# Minibinder variants against SapC from Burkholderiales

SapC target sequence: MSSPQAIYREPVLLDRTKHRGKRLKPSSNVAFAAPMNSVFVAVSEFPEVCKEFVIGFVDAGDVKDAAGRQEVSPIALLGLRDNENLFVDADGSWNGRYVPAFIRRYPLGYANTGEGQTSVMIDEAFEGLNDSEGELLVQDDGEATPFLQEVIKFLDNFELEVQRTRQLCQRIVELDLLKPVTIDITQPDGSQFSAGGVQMIDEAKLKALPEAVVVELTRNGALGLLHAHLISTTNVQRLTERLGTRMAKAAAPAA

Starting minibinder sequence: GRYKIIDFKMFYIEIDGEKYQVEIFILRKKEKGKYIIKIIINIYLLNKWGFPTPRWRYIFIFN

Co-folded model of the target and the binder:
Amino acid sequence: MSSPQAIYREPVLLDRTKHRGKRLKPSSNVAFAAPMNSVFVAVSEFPEVCKEFVIGFVDAGDVKDAAGRQEVSPIALLGLRDNENLFVDADGSWNGRYVPAFIRRYPLGYANTGEGQTSVMIDEAFEGLNDSEGELLVQDDGEATPFLQEVIKFLDNFELEVQRTRQLCQRIVELDLLKPVTIDITQPDGSQFSAGGVQMIDEAKLKALPEAVVVELTRNGALGLLHAHLISTTNVQRLTERLGTRMAKAAAPAA
Amino acid sequence: GRYKIIDFKMFYIEIDGEKYQVEIFILRKKEKGKYIIKIIINIYLLNKWGFPTPRWRYIFIFN
Repeated sequence: MSSPQAIYREPVLLDRTKHRGKRLKPSSNVAFAAPMNSVFVAVSEFPEVCKEFVIGFVDAGDVKDAAGRQEVSPIALLGLRDNENLFVDADGSWNGRYVPAFIRRYPLGYANTGEGQTSVMIDEAFEGLNDSEGELLVQDDGEATPFLQEVIKFLDNFELEVQRTRQLCQRIVELDLLKPVTIDITQPDGSQFSAGGVQMIDEAKLKALPEAVVVELTRNGALGLLHAHLISTTNVQRLTERLGTRMAKAAAPAA
Repeated sequence: GRYKIIDFKMFYIEIDGEKYQVEIFILRKKEKGKYIIKIIINIYLLNKWGFPTPRWRYIFIFN
């Protein structure tokens, strides 16, 4: 599937009987993420993400009220074209300093019914899932290993951050702070690339917020995160440079 | 008894040019010596950035 969020090919429930004796071989290879031109980032990731990535907001979740407000989620832009990830090199290595949490959790995740039931899932198509190498998932007695316990802790925290992110995004929409943008890049050779369907904080609207709202956003930490997002927009130039490098390598004659 | 997830499937379909993510959960609880089966189907529309947006949710209960 070509969807950026569709990296799980054979997701199954992690089962303490079925997966007894299974191991996860550690790997820094992120080839599975190569088709992702964007990735969800929790607002708690913004301080790291804003250093390397353009953060934008995209339509996600429920259509809200009769006013037509659409829920949004923050993403980091990884590429400008379909199936393009400018942070994954041809050998599958990650070409950046920070790997977003959504990518780092693979091959594990949570399956959530939406009614309070959750279970850990694992992609059985992951090549590092094996019987001999790496971190054991389930002990001989059926109990989760210390490794799996740490993974579950990471997944639990990630879910908490997703909920906090949803709450902040709902507030951003309520305050009408977003504007649609088109990200336009022109390469030195004149070729042009454009990405739409992204929204960004309208700085004029942010500056016009009532004093009481500014105090609210300051004290709950949201204002700092919104500014990190605004700062991140300067990374459009870095994204442009990555694309140009990628295109130069693709155009190089075979020696 | 509480419902526990006993099976899960996830796959993608395309209808009229729109891509959807389908999640199927099979849940079970034991109540007064009987098993009750619940099936939840969550269907999400994938937007142009591949981000899932809820569209449909179906719940079936079998005693």

All structures and outcomes here are computed, with each design judged at its predicted binding interface and nothing measured.

## Binder position 50 and the surface around target Thr113

Assuming the binder acquires asparagine in place of Gly50, the complex is predicted to be more stable. Gly50, in the binder's fourth strand, only brushes target Ser3, Pro4 and Gln5, and the asparagine makes similarly faint contact with target Asn37. Meanwhile, binder Asn47 and Lys48 lose their hydrogen bonds to the target backbone, and binder Trp49 parts from target Val198. These contacts do not explain the gain. The variant becomes the parent, the design on which further replacements are made.

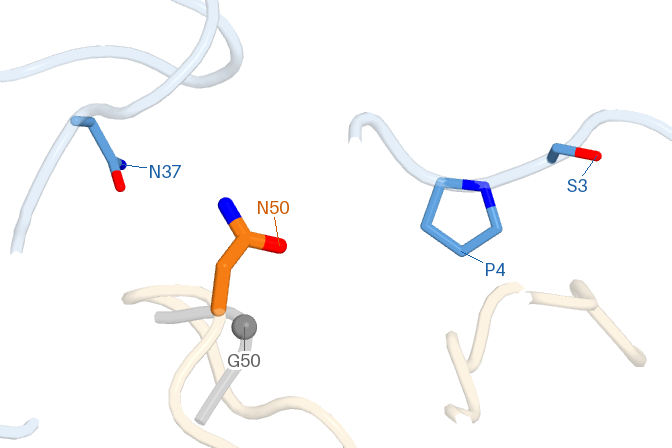
Asparagine (orange) in place of binder Gly50 (gray), with target Ser3, Pro4 and Asn37 in blue. In every panel, a dashed line is a polar contact in that particular model; the discussion ignores those that don't recur across predictions.

Were the binder to take on arginine in place of Phe25, the expected result would be a large loss of binding. In the parent, this second-strand ring rests against target Ala111, Asn112 and Thr113. The variant cannot be placed reliably on the target, so its contacts are unknown. A flexible, charged side chain is probably a poor substitute for a flat, nonpolar face here. The parent stays.

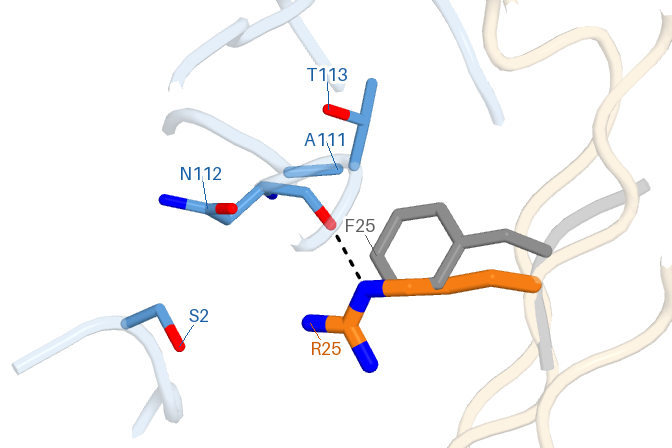
Arginine in place of binder Phe25, with target Ala111, Asn112 and Thr113.

Introduced together, isoleucine in place of Lys19 and aspartate in place of Phe25 give a predicted affinity that is severely compromised. Lys19, also in the second strand, has only marginal contact with target Asp82, whereas Phe25 covers target Ala111 to Thr113. No dependable binding arrangement emerges, and neither replacement is kept. The lysine's share is unresolved, but the result fits a preference for an uncharged ring at position 25.

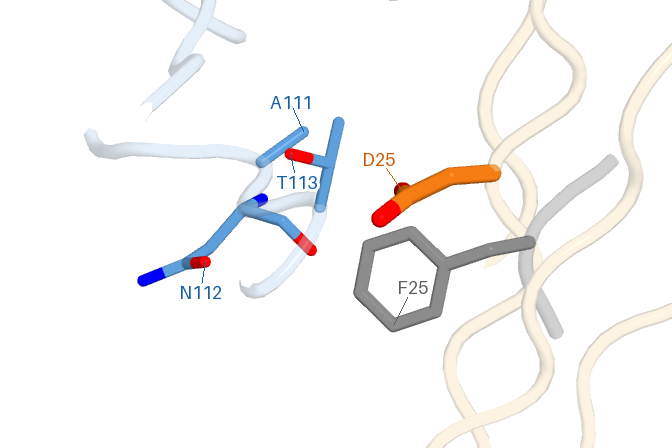
Aspartate in place of binder Phe25, with target Ala111, Asn112 and Thr113.

Binding is next assessed for tryptophan in place of Leu27 with lysine in place of Arg57; this variant is predicted to bind far less strongly than the parent. Leu27, in the second strand, lies against target Thr113 and Gln117. Arg57, in the fourth, hydrogen-bonds to the target backbone at Thr113, leans on Gly114 and forms a salt bridge with Glu115. The variant's position is uncertain. Tryptophan may be too bulky, and lysine keeps the charge but lacks arginine's broad hydrogen-bonding group. Both are dropped.

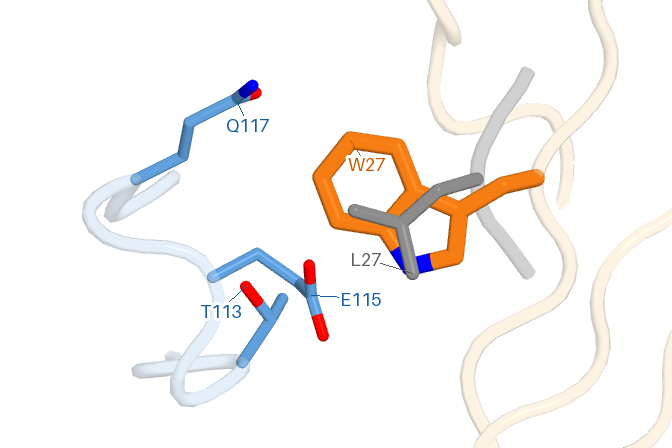
Tryptophan in place of binder Leu27, with target Thr113, Glu115 and Gln117.

Tryptophan in place of Leu27 and aspartate in place of Asn42, versus the parent: much weaker in the prediction. Asn42, in the third strand, hydrogen-bonds to the backbone of target Thr113, a residue that binder Leu27 also touches. Aspartate cannot donate a hydrogen bond as asparagine can, and it brings negative charge toward a target loop bearing Glu115. With no trustworthy model of the complex, either replacement could be responsible, and neither is retained.

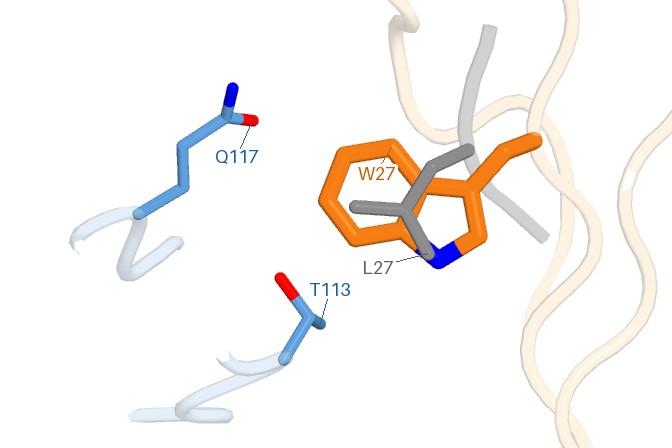
Tryptophan in place of binder Leu27, with target Thr113 and Gln117.

## The surfaces around target Val58 and Leu13

Valine in place of Phe51 is likely, relative to the parent, to be neutral for predicted binding. The fourth-strand phenylalanine spans target Phe40, Val58, Ala60, Ser73 and Ile75, while valine reaches only Val58 and Ala60. Elsewhere, binder Asn47 regains its hydrogen bond to the backbone of target Asp59 and binder Trp49 returns to target Val198, although binder Arg57 leaves target Gly114. A smaller nonpolar side chain appears sufficient, perhaps helped by these adjustments. The parent is unchanged.

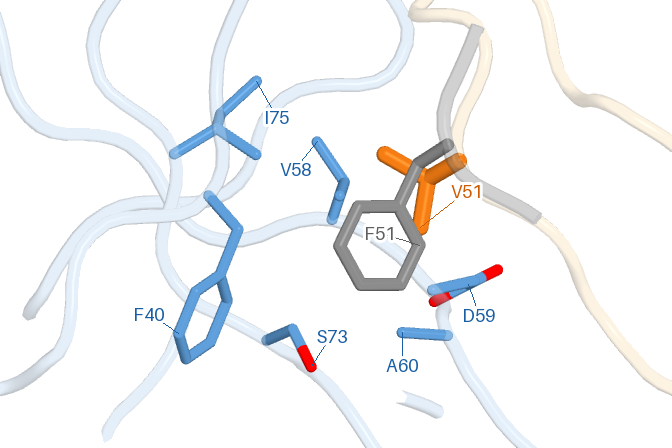
Valine in place of binder Phe51, with target Phe40, Val58, Ala60, Ser73 and Ile75.

Assuming the binder acquires threonine in place of Asp7, the modelled complex will be about as stable as before. Either side chain at this first-strand position merely grazes target Leu13, which suggests that the negative charge contributes little to the interface. The parent keeps Asp7.

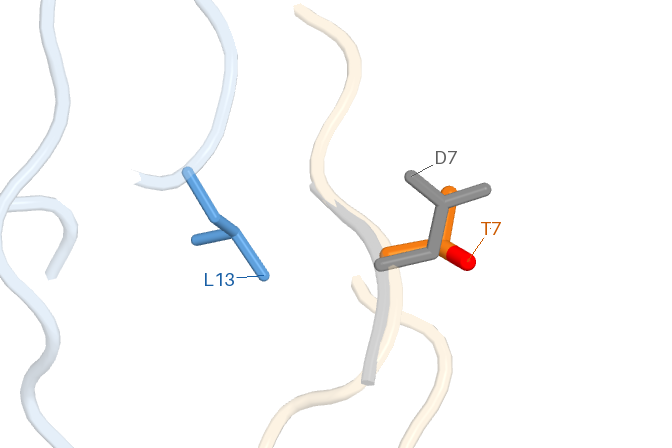
Threonine in place of binder Asp7, with target Leu13.

Were the binder to take on arginine in place of Tyr3, valine in place of Ile6 and glutamine in place of Leu27, predicted binding would fall sharply. Tyr3, in a loop, and Ile6, in the first strand, only skim target Gln117 and Leu13 respectively. Leu27 sits more firmly against target Thr113 and Gln117, so making it polar is a plausible cause. However, the replacements are not separated and the variant has no reliable placement. All are discarded.

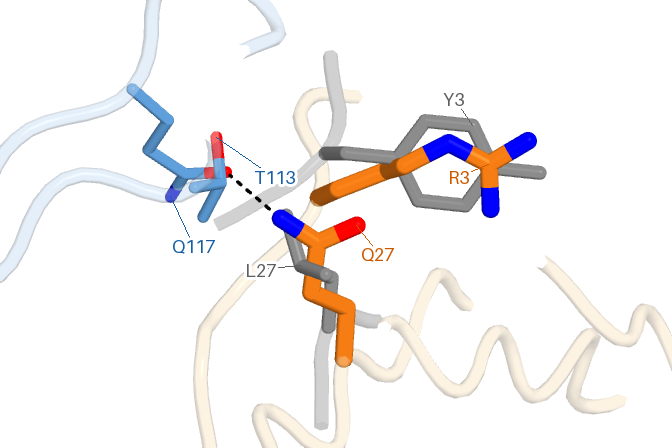
Glutamine in place of binder Leu27 and arginine in place of binder Tyr3, with target Thr113 and Gln117.

Introduced into the fourth strand, glycine in place of Asn50 and isoleucine in place of Thr53 lower the computed affinity. Position 50 trades light contact with target Asn37 for Pro4 and Gln5, and position 53 moves from target Ala60 to Gly61. Binder Arg57 loses its hydrogen bond to target Thr113, and binder Phe51 leaves target Ile75. In exchange, binder Tyr12 bonds to the backbone of target Gln5 and binder Trp49 meets target Val198. Undoing the earlier gain at position 50 may account for some of the decline. The parent stands.

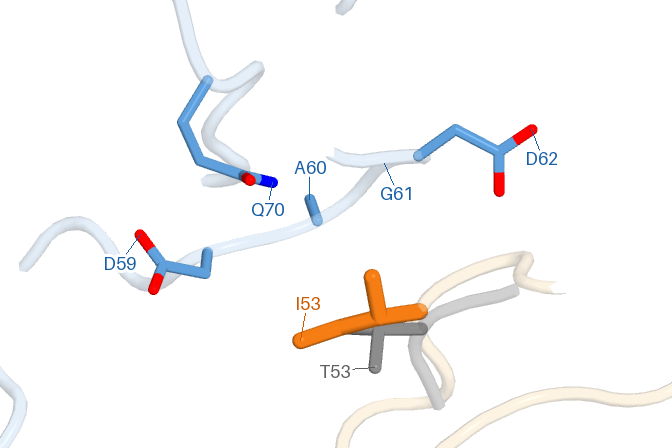
Isoleucine in place of binder Thr53, with target Asp59, Ala60, Gly61 and Asp62.

Tryptophan in place of Phe8 with methionine in place of Arg57 gives a variant expected to bind far less strongly than the parent. Phe8, in the first strand, nestles among target Pro11, Leu13, Ala111 and Met121, a nonpolar patch where a larger ring may not fit. Methionine cannot reproduce the arginine's salt bridge with target Glu115. Both explanations remain inferences, since the bound arrangement is unresolved, and the pair is dropped.

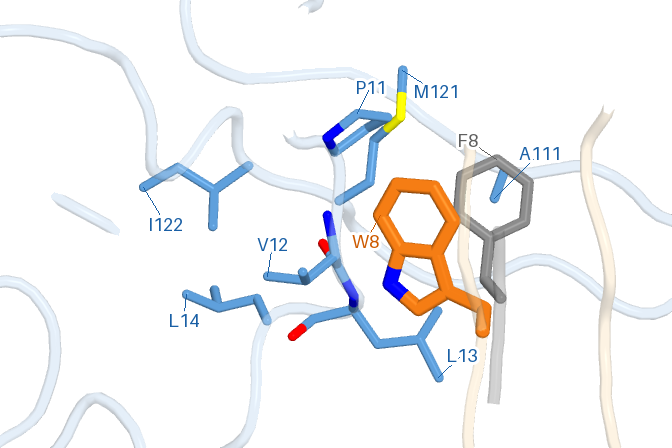
Tryptophan in place of binder Phe8, overlaid on the parent's pose, with target Pro11, Leu13, Ala111 and Met121.

Histidine in place of Tyr3, phenylalanine in place of Ile6 and valine in place of Phe51, versus the parent: weaker, as computed. Positions 3 and 6 stay at the fringes of target Gln117 and Leu13. Val51 now holds only target Val58, and binder Phe8 slips off target Pro11. Binder Asn47 and Trp49 recover the same contacts as with valine alone. Because that single replacement is neutral, the loss probably involves the other two or the combination. None is carried forward.

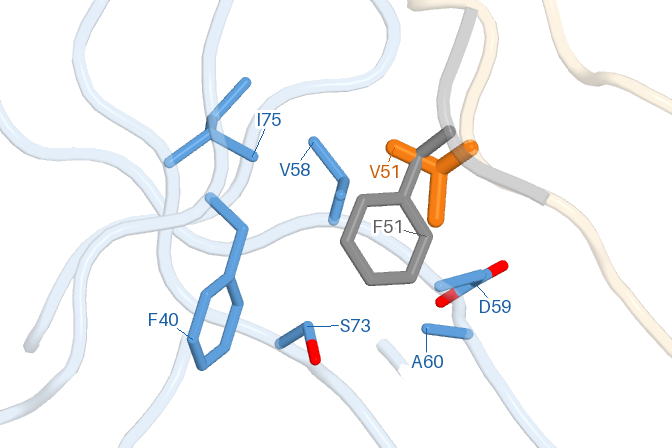
Valine in place of binder Phe51, with target Phe40, Val58, Ala60 and Ile75.

## Around target Gly61 and Gly196

Valine in place of Thr53 with leucine in place of Pro54 is predicted to benefit binding relative to the parent. Position 53 shifts from target Ala60 to Asp59. Where Pro54 simply rests on target Gly61, Leu54 forms a backbone-to-backbone hydrogen bond with it and lies against target Asp62. Binder Ile5 also gains contact with target Ser119. Proline lacks a backbone amide hydrogen and restricts the chain's shape, so its removal plausibly helps this strand pair with the target, though neither replacement is tested alone. Both enter the new parent.

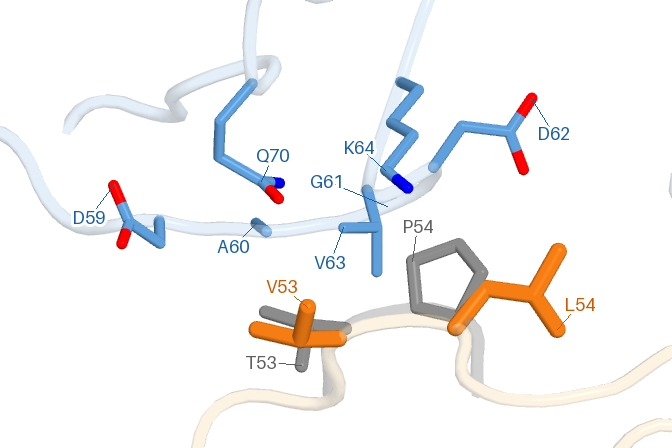
Leucine in place of binder Pro54 and valine in place of binder Thr53, with target Asp59, Ala60, Gly61 and Asp62.

Assuming the binder acquires arginine in place of Lys48, the complex is expected to remain about as stable. This loop lysine leans on target Gly196. Arginine instead hydrogen-bonds to the backbone of target Leu80 and forms a salt bridge with target Asp82. Polar groups must shed water to pair, which may be why the new bonds bring no clear gain. Lys48 stays.

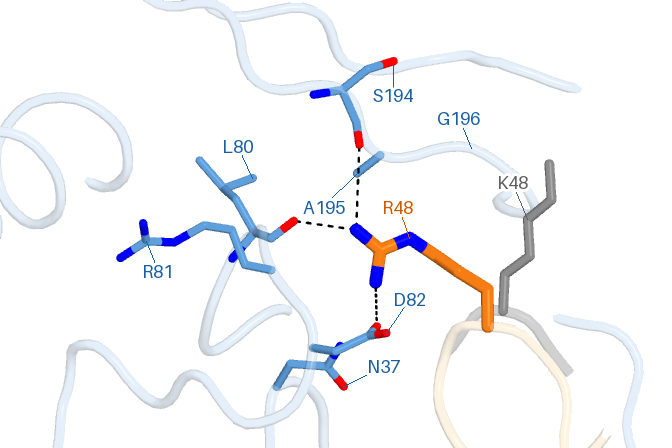
Arginine in place of binder Lys48, with target Leu80, Asp82 and Gly196.

Were the binder to take on arginine in place of Lys48, isoleucine in place of Phe51 and lysine in place of Leu54, modelled binding would be essentially unchanged. Arg48 now makes only glancing contacts, so its salt bridge seems easily lost. Ile51 covers less than the ring but retains target Val58, Ala60 and Ile75. Lys54 loses the hydrogen bond with target Gly61 and hardly reaches Asp62. Binder Arg57 gains a bond to the backbone of target Gly114, while binder Ile5 leaves target Ser119. The backbone bond at position 54 thus appears dispensable in this combination. The parent is retained.

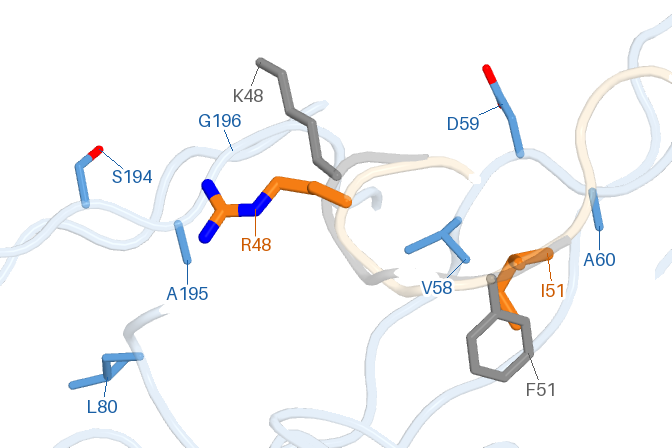
Isoleucine in place of binder Phe51 and arginine in place of binder Lys48, with target Val58, Ala60, Leu80 and Gly196.

Introduced together, arginine in place of Met10, aspartate in place of Asn42 and phenylalanine in place of Trp49 greatly reduce the predicted affinity. First-strand Met10 rests on target Pro11, which arginine only brushes. Asp42 loses the hydrogen bond to target Thr113 and finds no lasting partner. In the binder loop, Phe49 keeps the backbone bond to target Ser38 and contact with Leu77, but gives up target Asn37, Val58, Ile75 and the bond to Gly196, touching Gly197 and Val198 instead. The binder shifts: its Ile40, Arg57 and Ile59 no longer press against target Glu115, although its Lys38 gains a salt bridge there. The damage cannot be assigned to one replacement, and none is kept.

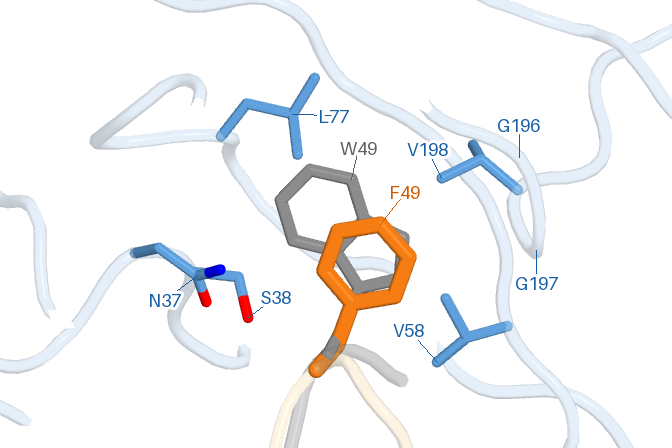
Phenylalanine in place of binder Trp49, with target Asn37, Ser38, Val58, Leu77 and Gly196 to Val198.

Binding is assessed for phenylalanine in place of Tyr3, valine in place of Phe51 and lysine in place of Trp56; the variant is predicted to bind more strongly than the parent. Position 3 still only skims target Gln117, and fourth-strand position 56 has no persistent target contact before or after. Val51 shrinks the ring's broad footprint to target Val58 and Ala60. The contacts offer no explanation for the improvement, and valine alone is neutral in an earlier parent. All three replacements are carried forward.

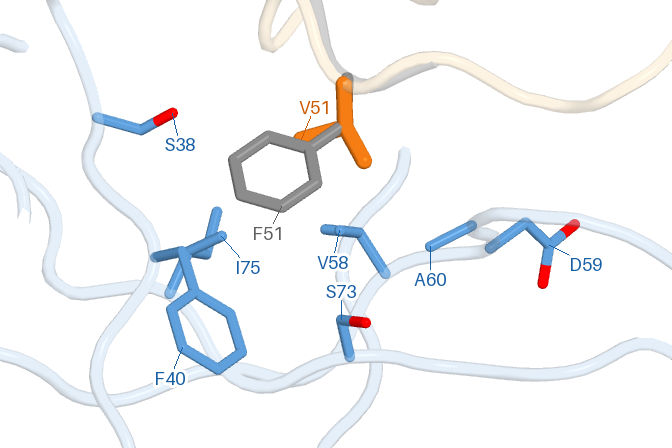
Valine in place of binder Phe51, with target Phe40, Val58, Ala60, Ser73 and Ile75.

## The target segment from Ala111 to Ser119

Glutamine in place of Ile5, asparagine in place of Lys48 and serine in place of Asn50, versus the parent: weaker predicted binding. First-strand Ile5 fits against target Leu13, Thr113, Gln117, Thr118 and Ser119. Glutamine adds hydrogen bonds to target Ser119 and the backbone of Ala111 and Gln117, but loses Leu13 and Thr118. Asn48 has only a loose hold near target Gly196, and Ser50 has no consistent contact. The added bonds may not repay the lost nonpolar contact, though the other replacements could also contribute. The parent remains.

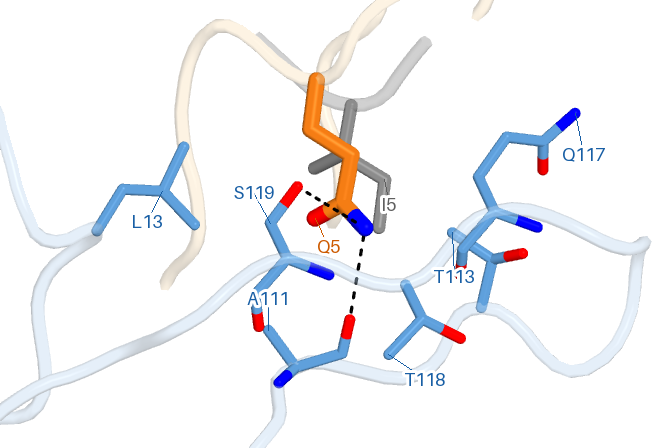
Glutamine in place of binder Ile5, with target Leu13, Ala111, Thr113 and Gln117 to Ser119.

Lysine in place of Ile6, lysine in place of Phe25 and methionine in place of Ile59 are expected to be highly detrimental to binding. Position 6 stays at the edge of target Leu13. Lys25 hydrogen-bonds to the backbone of target Asn112 but forfeits the ring's coverage of Ala111 to Thr113, and fourth-strand Met59 loses the isoleucine's contact with target Glu115. Binder Lys38 gains a salt bridge to that glutamate, yet binder Ile5 and Leu27 both leave target Gln117, and Ile5 also leaves target Thr118. Charge at position 25 is again a likely contributor, and the variant is set aside.

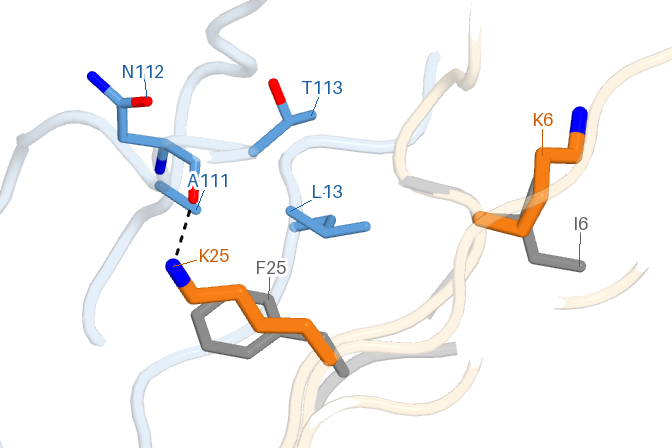
Lysines in place of binder Phe25 and Ile6, with target Leu13, Ala111, Asn112 and Thr113.

## The whole interface

The best design overall carries Phe3, Asn50, Val51, Val53, Leu54 and Lys56. It is predicted to bind far better than the starting design, and its interface is modelled with confidence.

Final minibinder sequence: GRFKIIDFKMFYIEIDGEKYQVEIFILRKKEKGKYIIKIIINIYLLNKWNVPVLRKRYIFIFN

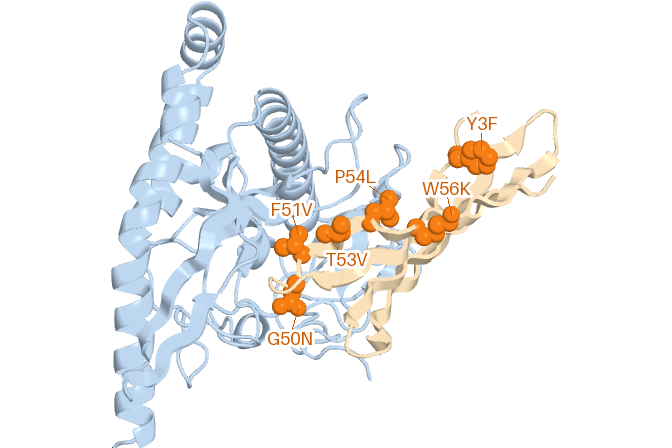
The final complex, with the target pale blue, the binder pale orange and the side chains that differ from the start as orange spheres.

The predictions favor nonpolar coverage of target Pro11, Leu13 and the segment from Ala111 to Ser119, supplied by aromatic Phe8 and Phe25 and aliphatic Ile5, Met10, Leu27, Ile40 and Ile59 on the binder. Alongside these, they favor an amide at binder position 42 for the backbone of target Thr113, and arginine at 57, which in the final model pairs with target Asp62 and Glu115. The evidence is firmest for Phe25; the others are changed only in combination or, for Ile40, not at all.

On the other side of the interface, the favored design sets binder Trp49 against target Asn37, Ser38, Val58, Ile75 and Leu77. Binder position 51 accepts nonpolar side chains as small as valine. Asparagine is preferred to glycine at 50, and the Val53 and Leu54 pair to threonine and proline, with the backbones of binder Pro52 and Leu54 bonding to target Gly61.

The predictions argue most clearly against charge at binder position 25. More tentatively, they argue against larger rings at 8 and 27, polar side chains at 5, 10 and 27, aspartate at 42, a smaller ring at 49 and the loss of Arg57. An added hydrogen bond or salt bridge brings no assured gain in predicted binding when it displaces close nonpolar contact.